# Reviewing a nanobody against a CZB domain-containing protein

The site on this CZB domain-containing protein poses a mixed chemical problem. Its mostly helical surface sets methionines, valines and alanines among lysines and small polar residues, so a binder has to cover nonpolar patches without stranding charges away from water.

Target sequence: MKVDDAIAAHSKWKQRLKAYVDGSSKEKLSCDVVGKDDQCDLGRWLHSNDAKKLGAKAAELIPAHAEFHRCAADIVRCADHGKKAEAESKLAMGKDFSVVSAKVVTMLSALRAIMP

Starting nanobody, numbered sequentially rather than by an antibody scheme: QVQLQESGGGLVQAGGSLRLSCAKSGRTYIVFEMGWFRQAPGKEREFVAAIDWNDDYRNYADSVKGRFTILRDKGMNTAYLQMNSLEPEDTAVYYCAAELILTKKYKVEMFWGQGTQVTVSS

Here is the predicted structure of the unmutated complex.
Amino acid sequence: MKVDDAIAAHSKWKQRLKAYVDGSSKEKLSCDVVGKDDQCDLGRWLHSNDAKKLGAKAAELIPAHAEFHRCAADIVRCADHGKKAEAESKLAMGKDFSVVSAKVVTMLSALRAIMP
Amino acid sequence: QVQLQESGGGLVQAGGSLRLSCAKSGRTYIVFEMGWFRQAPGKEREFVAAIDWNDDYRNYADSVKGRFTILRDKGMNTAYLQMNSLEPEDTAVYYCAAELILTKKYKVEMFWGQGTQVTVSS
Repeated sequence: MKVDDAIAAHSKWKQRLKAYVDGSSKEKLSCDVVGKDDQCDLGRWLHSNDAKKLGAKAAELIPAHAEFHRCAADIVRCADHGKKAEAESKLAMGKDFSVVSAKVVTMLSALRAIMP
Repeated sequence: QVQLQESGGGLVQAGGSLRLSCAKSGRTYIVFEMGWFRQAPGKEREFVAAIDWNDDYRNYADSVKGRFTILRDKGMNTAYLQMNSLEPEDTAVYYCAAELILTKKYKVEMFWGQGTQVTVSS
């Protein structure tokens, strides 16, 4: 797993979700798929033996990463059910998705410092 | 201790331009996003523009697209809002907002400036 690729992938989620909510995206997102924290490269790596060997820094990222996917899935669900204003509010600065996105990126940056 | 230092507001004729700036000080927090909200009398505070600090993604309210540009200088921890083609409807108090993270505790907090008045005369 390349940490910089994981940072880039997770940092771009805000852009993807904003475009999805405002209708400018042609992507078809599924809240069930988006909510699964074990289907991206980072999620698969976090549950590997290699990640377990890195100790607490990798372990603390697991719940933050899961919450990231839960927040993203909730926004997709709101958009798909016609709740555009609610979805926009959940994407705002300081709200749950923005908060957990900042945590995940910062935790990944800290993890990079201890990876071979 | 974090401070957001705002400047650039004032009075301008319709069609004119202003540039707001917002500088974050202090070393404990790292910037993740900076932007502006505005509040006109009798209205709720509304989003204007924001910029993601790491990937330079810029986001604007529909009412300002094409007229306002948000910029950042990472070295100075400063965001700028270039406001062109100002209209009387842009009259409001403009508040800088910053989403910051305290890296050792992974604590994310929103910080707000004190606000600066922008008045656009017809």

All structures and binding effects here are computed, not measured, and may be mistaken. Each mutant is built on the running best, initially the starting nanobody, and compared with it.

## A98W and M110Y

In the binder's CDR3, A98 grazes target M93, while M110 lies against target M93 and G94. Making both aromatic is predicted to destabilize the complex greatly, and the pair is dropped. No reliable pose emerges. The larger rings may crowd this region, though either could be responsible.

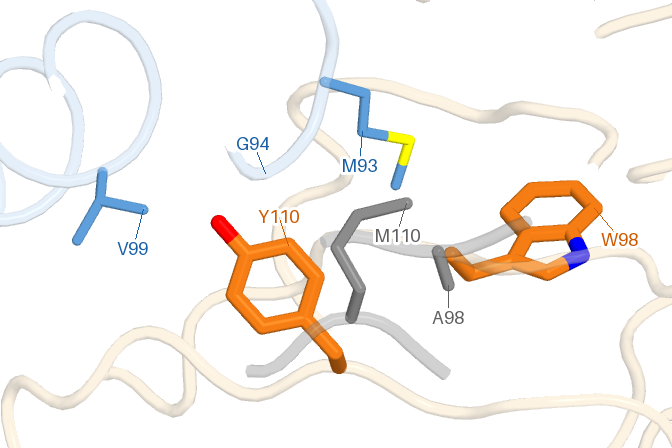
M110Y and A98W near target M93, G94 and V99, with old side chains in gray, new ones in orange and target residues in blue. The close-ups each come from a single predicted structure, whose polar contacts are dashed; only those that persist from model to model count as bonds in the text.

## G35T and N59W

Binder G35 in CDR1 only brushes target M93, and N59 in CDR2 rests on target K18. The mutant is predicted to bind about as tightly as the running best and is not kept. T35 now packs against M93 and W59 spans target K14 and K18, but binder D52 loses its salt bridge to K14. The gains and the loss may cancel.

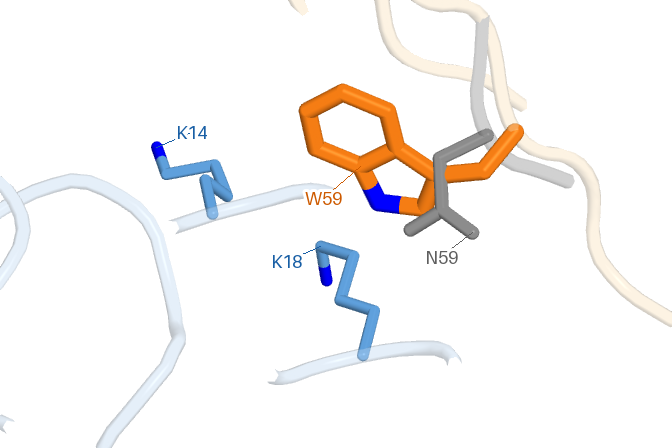
N59W beside target K14 and K18.

## E33Q and D52A

Binder E33 in CDR1 and D52 in CDR2 both form salt bridges with target K14, and E33 also contacts target M93. Neutralizing them leaves predicted stability essentially unchanged, so the running best stands. Q33 keeps the M93 contact and hydrogen-bonds to target S98, while A52 has no lasting partner. The bridges may be worth little once the cost of shedding water is paid, or the new bond may compensate.

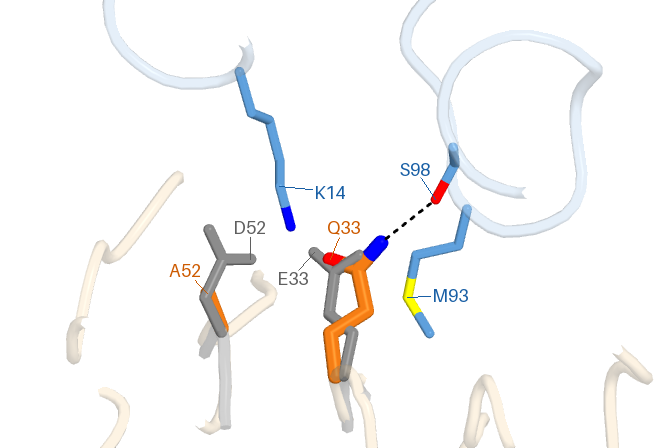
E33Q and D52A with target K14, M93 and S98.

## F32L and E99R

F32 in CDR1 covers target A102 and V105, while E99 in CDR3 hydrogen-bonds to target S98 and the G94 backbone. This mutant is predicted to bind far more weakly and is discarded. It has no dependable pose to inspect. Leucine may cover the helix less well than a ring, or the long, positive arginine may fit poorly.

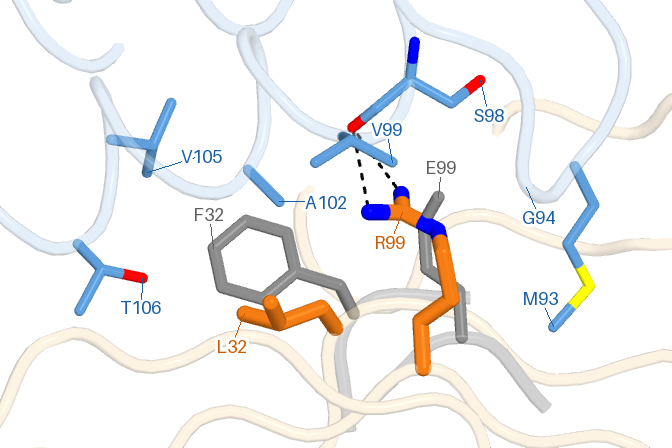
E99R and F32L with target G94, S98, A102 and V105.

## D55N and A98E

D55 in CDR2 hydrogen-bonds to target Q15, and binder A98 sits at the edge of target M93. Together the substitutions are predicted to destabilize the complex, so the starting design remains. N55 gives up the Q15 bond and merely grazes target S11, while E98 gains no contact. An unpartnered charge in place of a small alanine could be costly, but the effects are not separated.

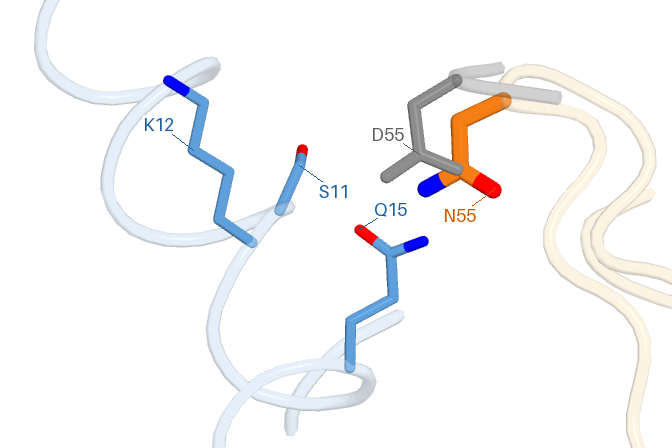
D55N near target S11, K12 and Q15.

## E33D and Y57F

Binder E33 pairs with target K14 and touches M93, while Y57 in CDR2 lies along target Q15 and K18. Shortening the acid and removing the hydroxyl is predicted to weaken binding sharply, and neither is kept. The pose is unresolved. Since glutamine is tolerated at 33 alongside D52A, reach may matter more than charge there, although the missing hydroxyl could also explain the loss.

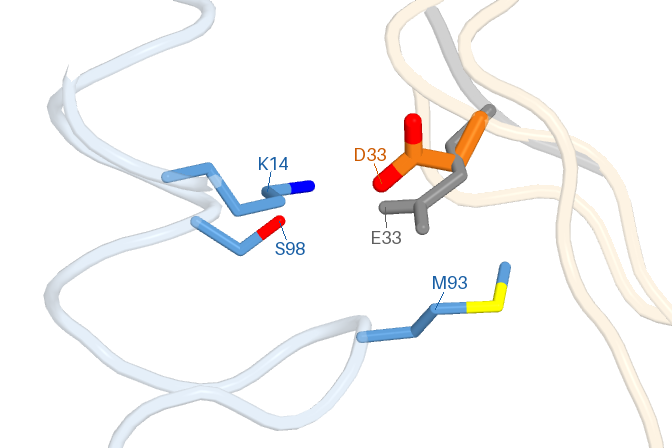
E33D, laid onto the earlier design's pose, with target K14, M93 and S98.

## I30S and K105D

Neither I30 in CDR1 nor K105 in CDR3 touches the target consistently. The mutant is predicted to bind more tightly and becomes the running best. The new residues make no steady contact either, and binder E99 loses its bond to the target G94 backbone, so contacts do not explain the gain.

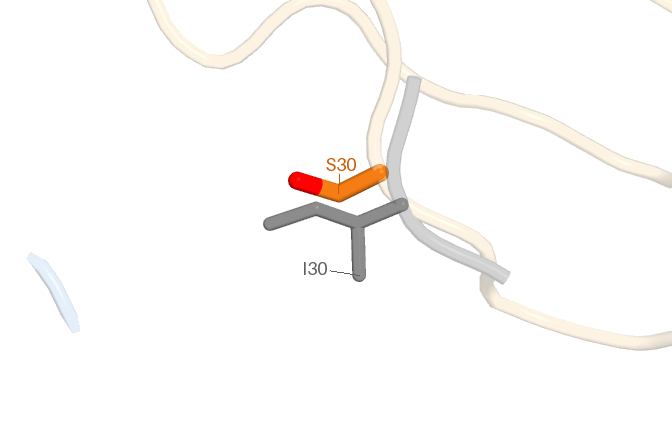
I30S, with no target residue close enough to be drawn.

## Y106I and V108N

In CDR3, Y106 hydrogen-bonds to target E60 and packs against E60, T106 and M107, while V108 meets target V99 and K103. The substitutions are predicted to destabilize the complex severely and are set aside. No trustworthy pose results. Removing a ring and making its neighbor polar plausibly undermines the loop's nonpolar packing.

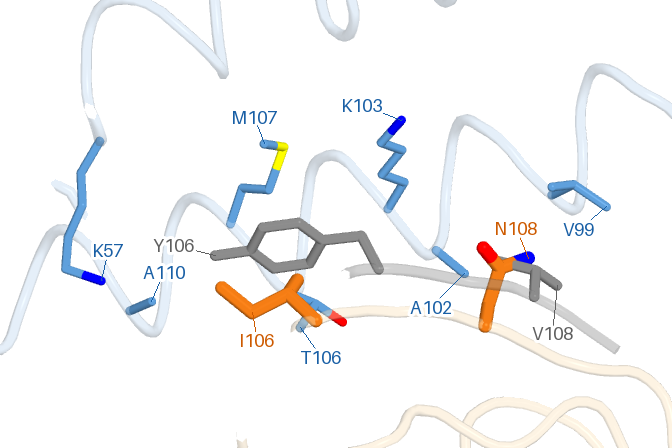
Y106I and V108N among target V99, K103, T106 and M107.

## F32L and M34K

Within CDR1, F32 rests on target S101, A102 and V105, and M34 scarcely reaches target M93. Much weaker binding is predicted, leaving the running best in place. The mutant cannot be positioned with confidence. A second loss involving F32L suggests that the ring matters, but position 34 usually faces a nanobody's core, where lysine could be disruptive.

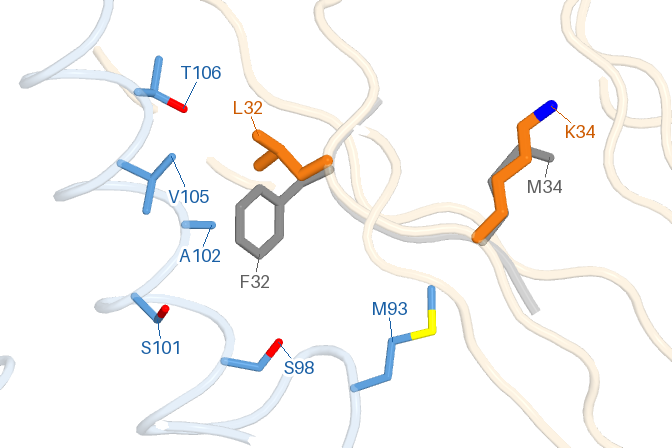
F32L and M34K with target M93, S101, A102 and V105.

## S30G and N54S

Binder S30 has no regular target partner, and N54 in CDR2 lightly touches target V105. This pair is predicted to bind far more weakly and is not carried forward. With no settled pose, contacts offer no explanation. Glycine might loosen CDR1, or serine might support CDR2 less well.

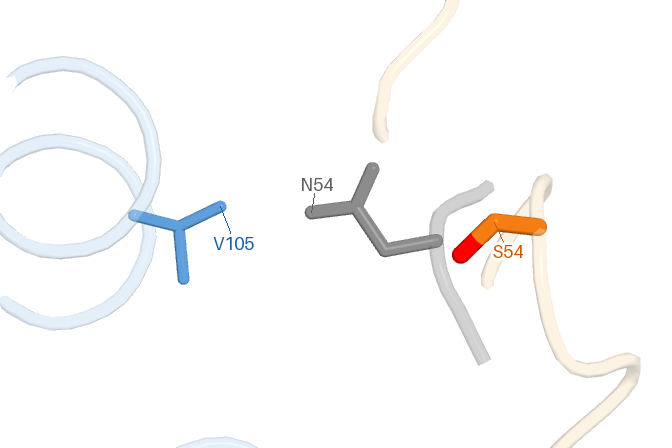
N54S beside target V105.

## Y57L and Y106W

Binder Y57 stretches across target K14, Q15 and K18, while binder Y106 engages target E60, T106 and M107. Replacing both tyrosines is predicted to destabilize the complex greatly, so both stay. W106 preserves the old contacts, including the E60 hydrogen bond, and binder E99 regains its bond to target G94, but L57 reaches only Q15. Lost packing along the lysines is the likelier cause, though tryptophan's bulk may also cost something.

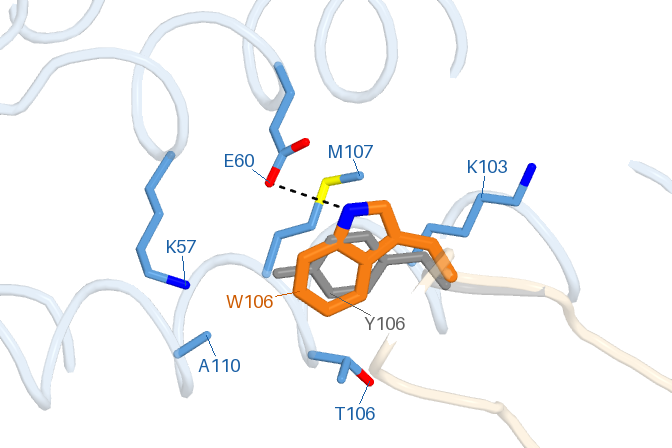
Y106W with target E60, T106 and M107.

## N54V and E99L

Binder N54 skims target V105, while binder E99 contacts target M93 and S98 and hydrogen-bonds to the serine. The two nonpolar replacements are predicted to stabilize the complex and join the running best.

V54 now packs against V105, L99 lies on S98, and binder framework residue F37 meets M93, although binder E33 loses a hydrogen bond to S98. Better nonpolar coverage and one less acid to desolvate probably outweigh the lost bonds. Neither substitution can be credited alone.

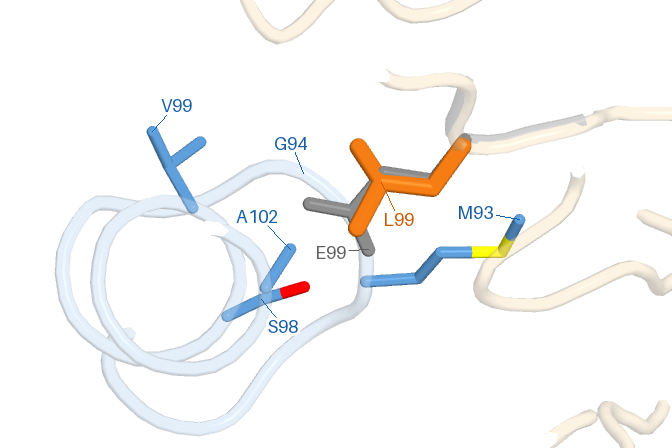
E99L near target M93, G94 and S98.

## A98Y and Y106L

Binder A98 has marginal contact with target M93, and binder Y106 sits on target T106 and M107. The mutant is predicted to bind much more weakly and is dropped. Y98 adds no packing, and L106 keeps only T106. Binder F32 loses target S101 and V105, binder A97 loses M93, and binder D62 approaches the like-charged target D22 and E88. Such scattered changes suggest a shifted binder, perhaps from bulk at 98 or the missing ring at 106.

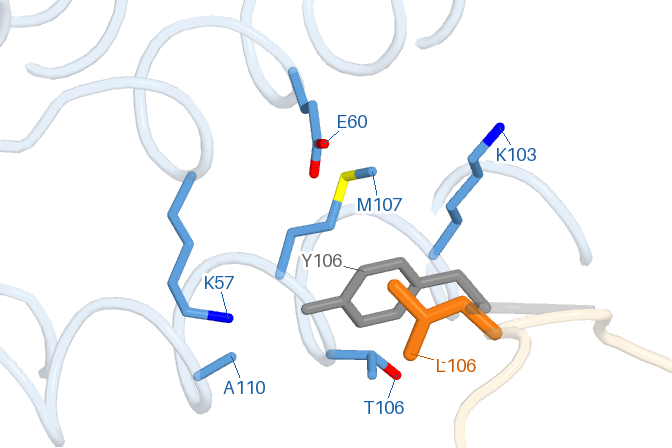
Y106L with target E60, T106 and M107.

## D55N and L102R

Binder D55 now only grazes target S11 and K12, and L102 in CDR3 has no steady contact. Tighter binding is predicted, making this mutant the running best. N55 hydrogen-bonds to the S11 backbone and binder Y57 regains target K18, while R102 finds no lasting partner.

Unlike aspartate, asparagine can donate a side-chain hydrogen bond, which may suit this spot. The earlier loss with D55N could therefore reflect A98E or the different background, and R102 may contribute indirectly here.

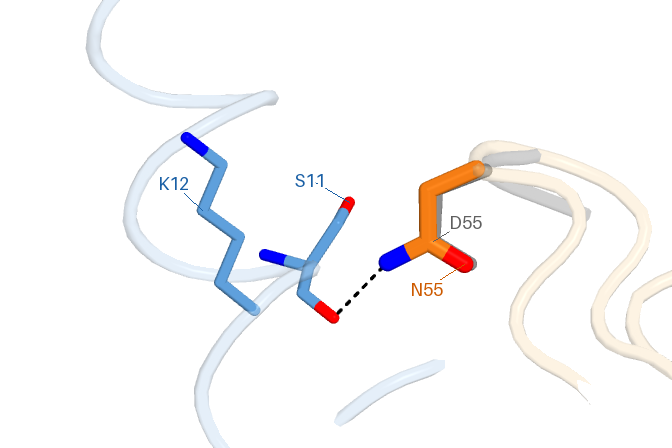
D55N beside target S11 and K12.

## R58A and I101V

R58 in CDR2 makes no persistent contact, whereas I101 in CDR3 lies against target A102, K103 and T106. Predicted binding hardly changes, and the running best is retained. V101 loses K103, but binder Y106 picks up target K103 and A110 while giving up its bond to target E60. Binder D52 and Y57 both release target K14. The redistributed packing may offset these losses.

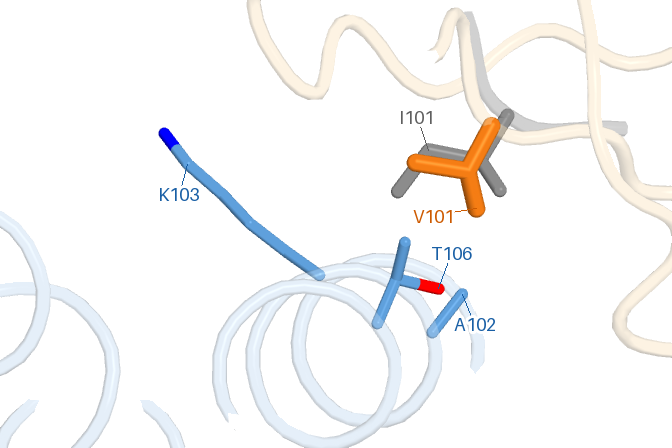
I101V against target A102, K103 and T106.

## D52N and K104T

Binder D52 forms a salt bridge with target K14, and K104 in CDR3 has no stable partner. The complex is predicted to be about as stable as before, and the pair is not adopted. Neither new residue holds a contact, and binder Y57 loses target K14 and K18. The D52 bridge again seems dispensable. This also cautions against blaming the Y57L mutant's loss solely on its lysine contacts.

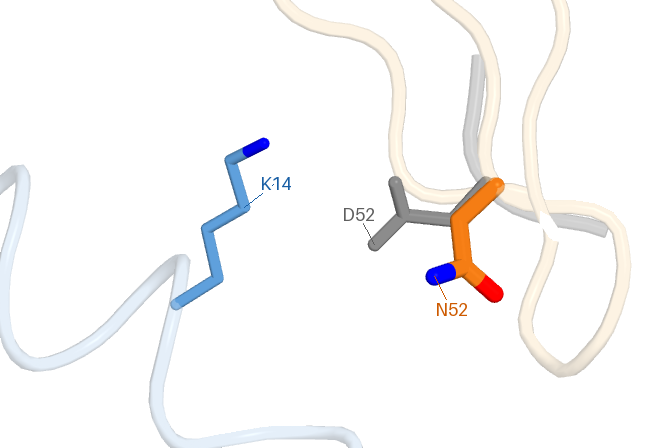
D52N near target K14.

## The resulting design

The overall best carries I30S, N54V, D55N, E99L, L102R and K105D. It is predicted to bind far more tightly than the starting nanobody, with a confidently modelled interface.

Final sequence: QVQLQESGGGLVQAGGSLRLSCAKSGRTYSVFEMGWFRQAPGKEREFVAAIDWVNDYRNYADSVKGRFTILRDKGMNTAYLQMNSLEPEDTAVYYCAALLIRTKDYKVEMFWGQGTQVTVSS

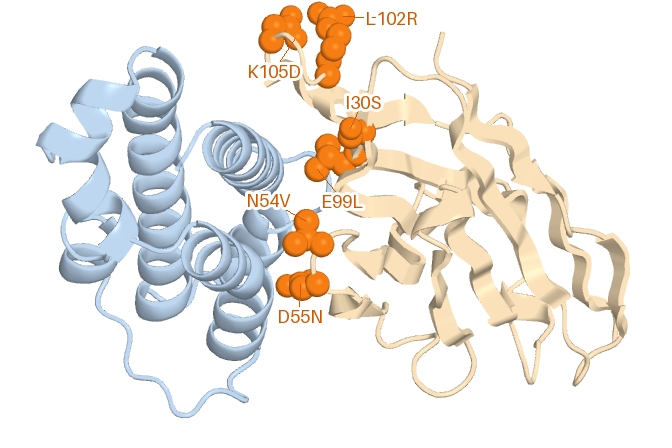
The whole final complex, with the target in pale blue, the binder in pale orange and side chains that differ from the start as orange spheres.

## What this target wants

The predictions favor broad nonpolar coverage of the target helix from S98 to M107, supplied by binder F32, V54, L99, I101, Y106 and V108. Binder E33, F37, A97 and M110 gather around target M93. Across target S11 to K18, the favored design offers a hydrogen-bonding amide at binder position 55 and a tyrosine at 57. Salt bridges to target K14 appear negotiable, with glutamate or glutamine acceptable at binder position 33 and no acid required at 52.

Because every mutant pairs two substitutions, preferences at single positions remain inferences. On the binder, the predictions favor keeping F32, Y57 and Y106, a small residue at 98, and the S30 and D105 pair despite its lack of contacts. They argue against trading those rings for aliphatic side chains, adding bulk or charge at 98, placing positive charge at 34 or 99, shortening the acid at 33, or making 108 polar.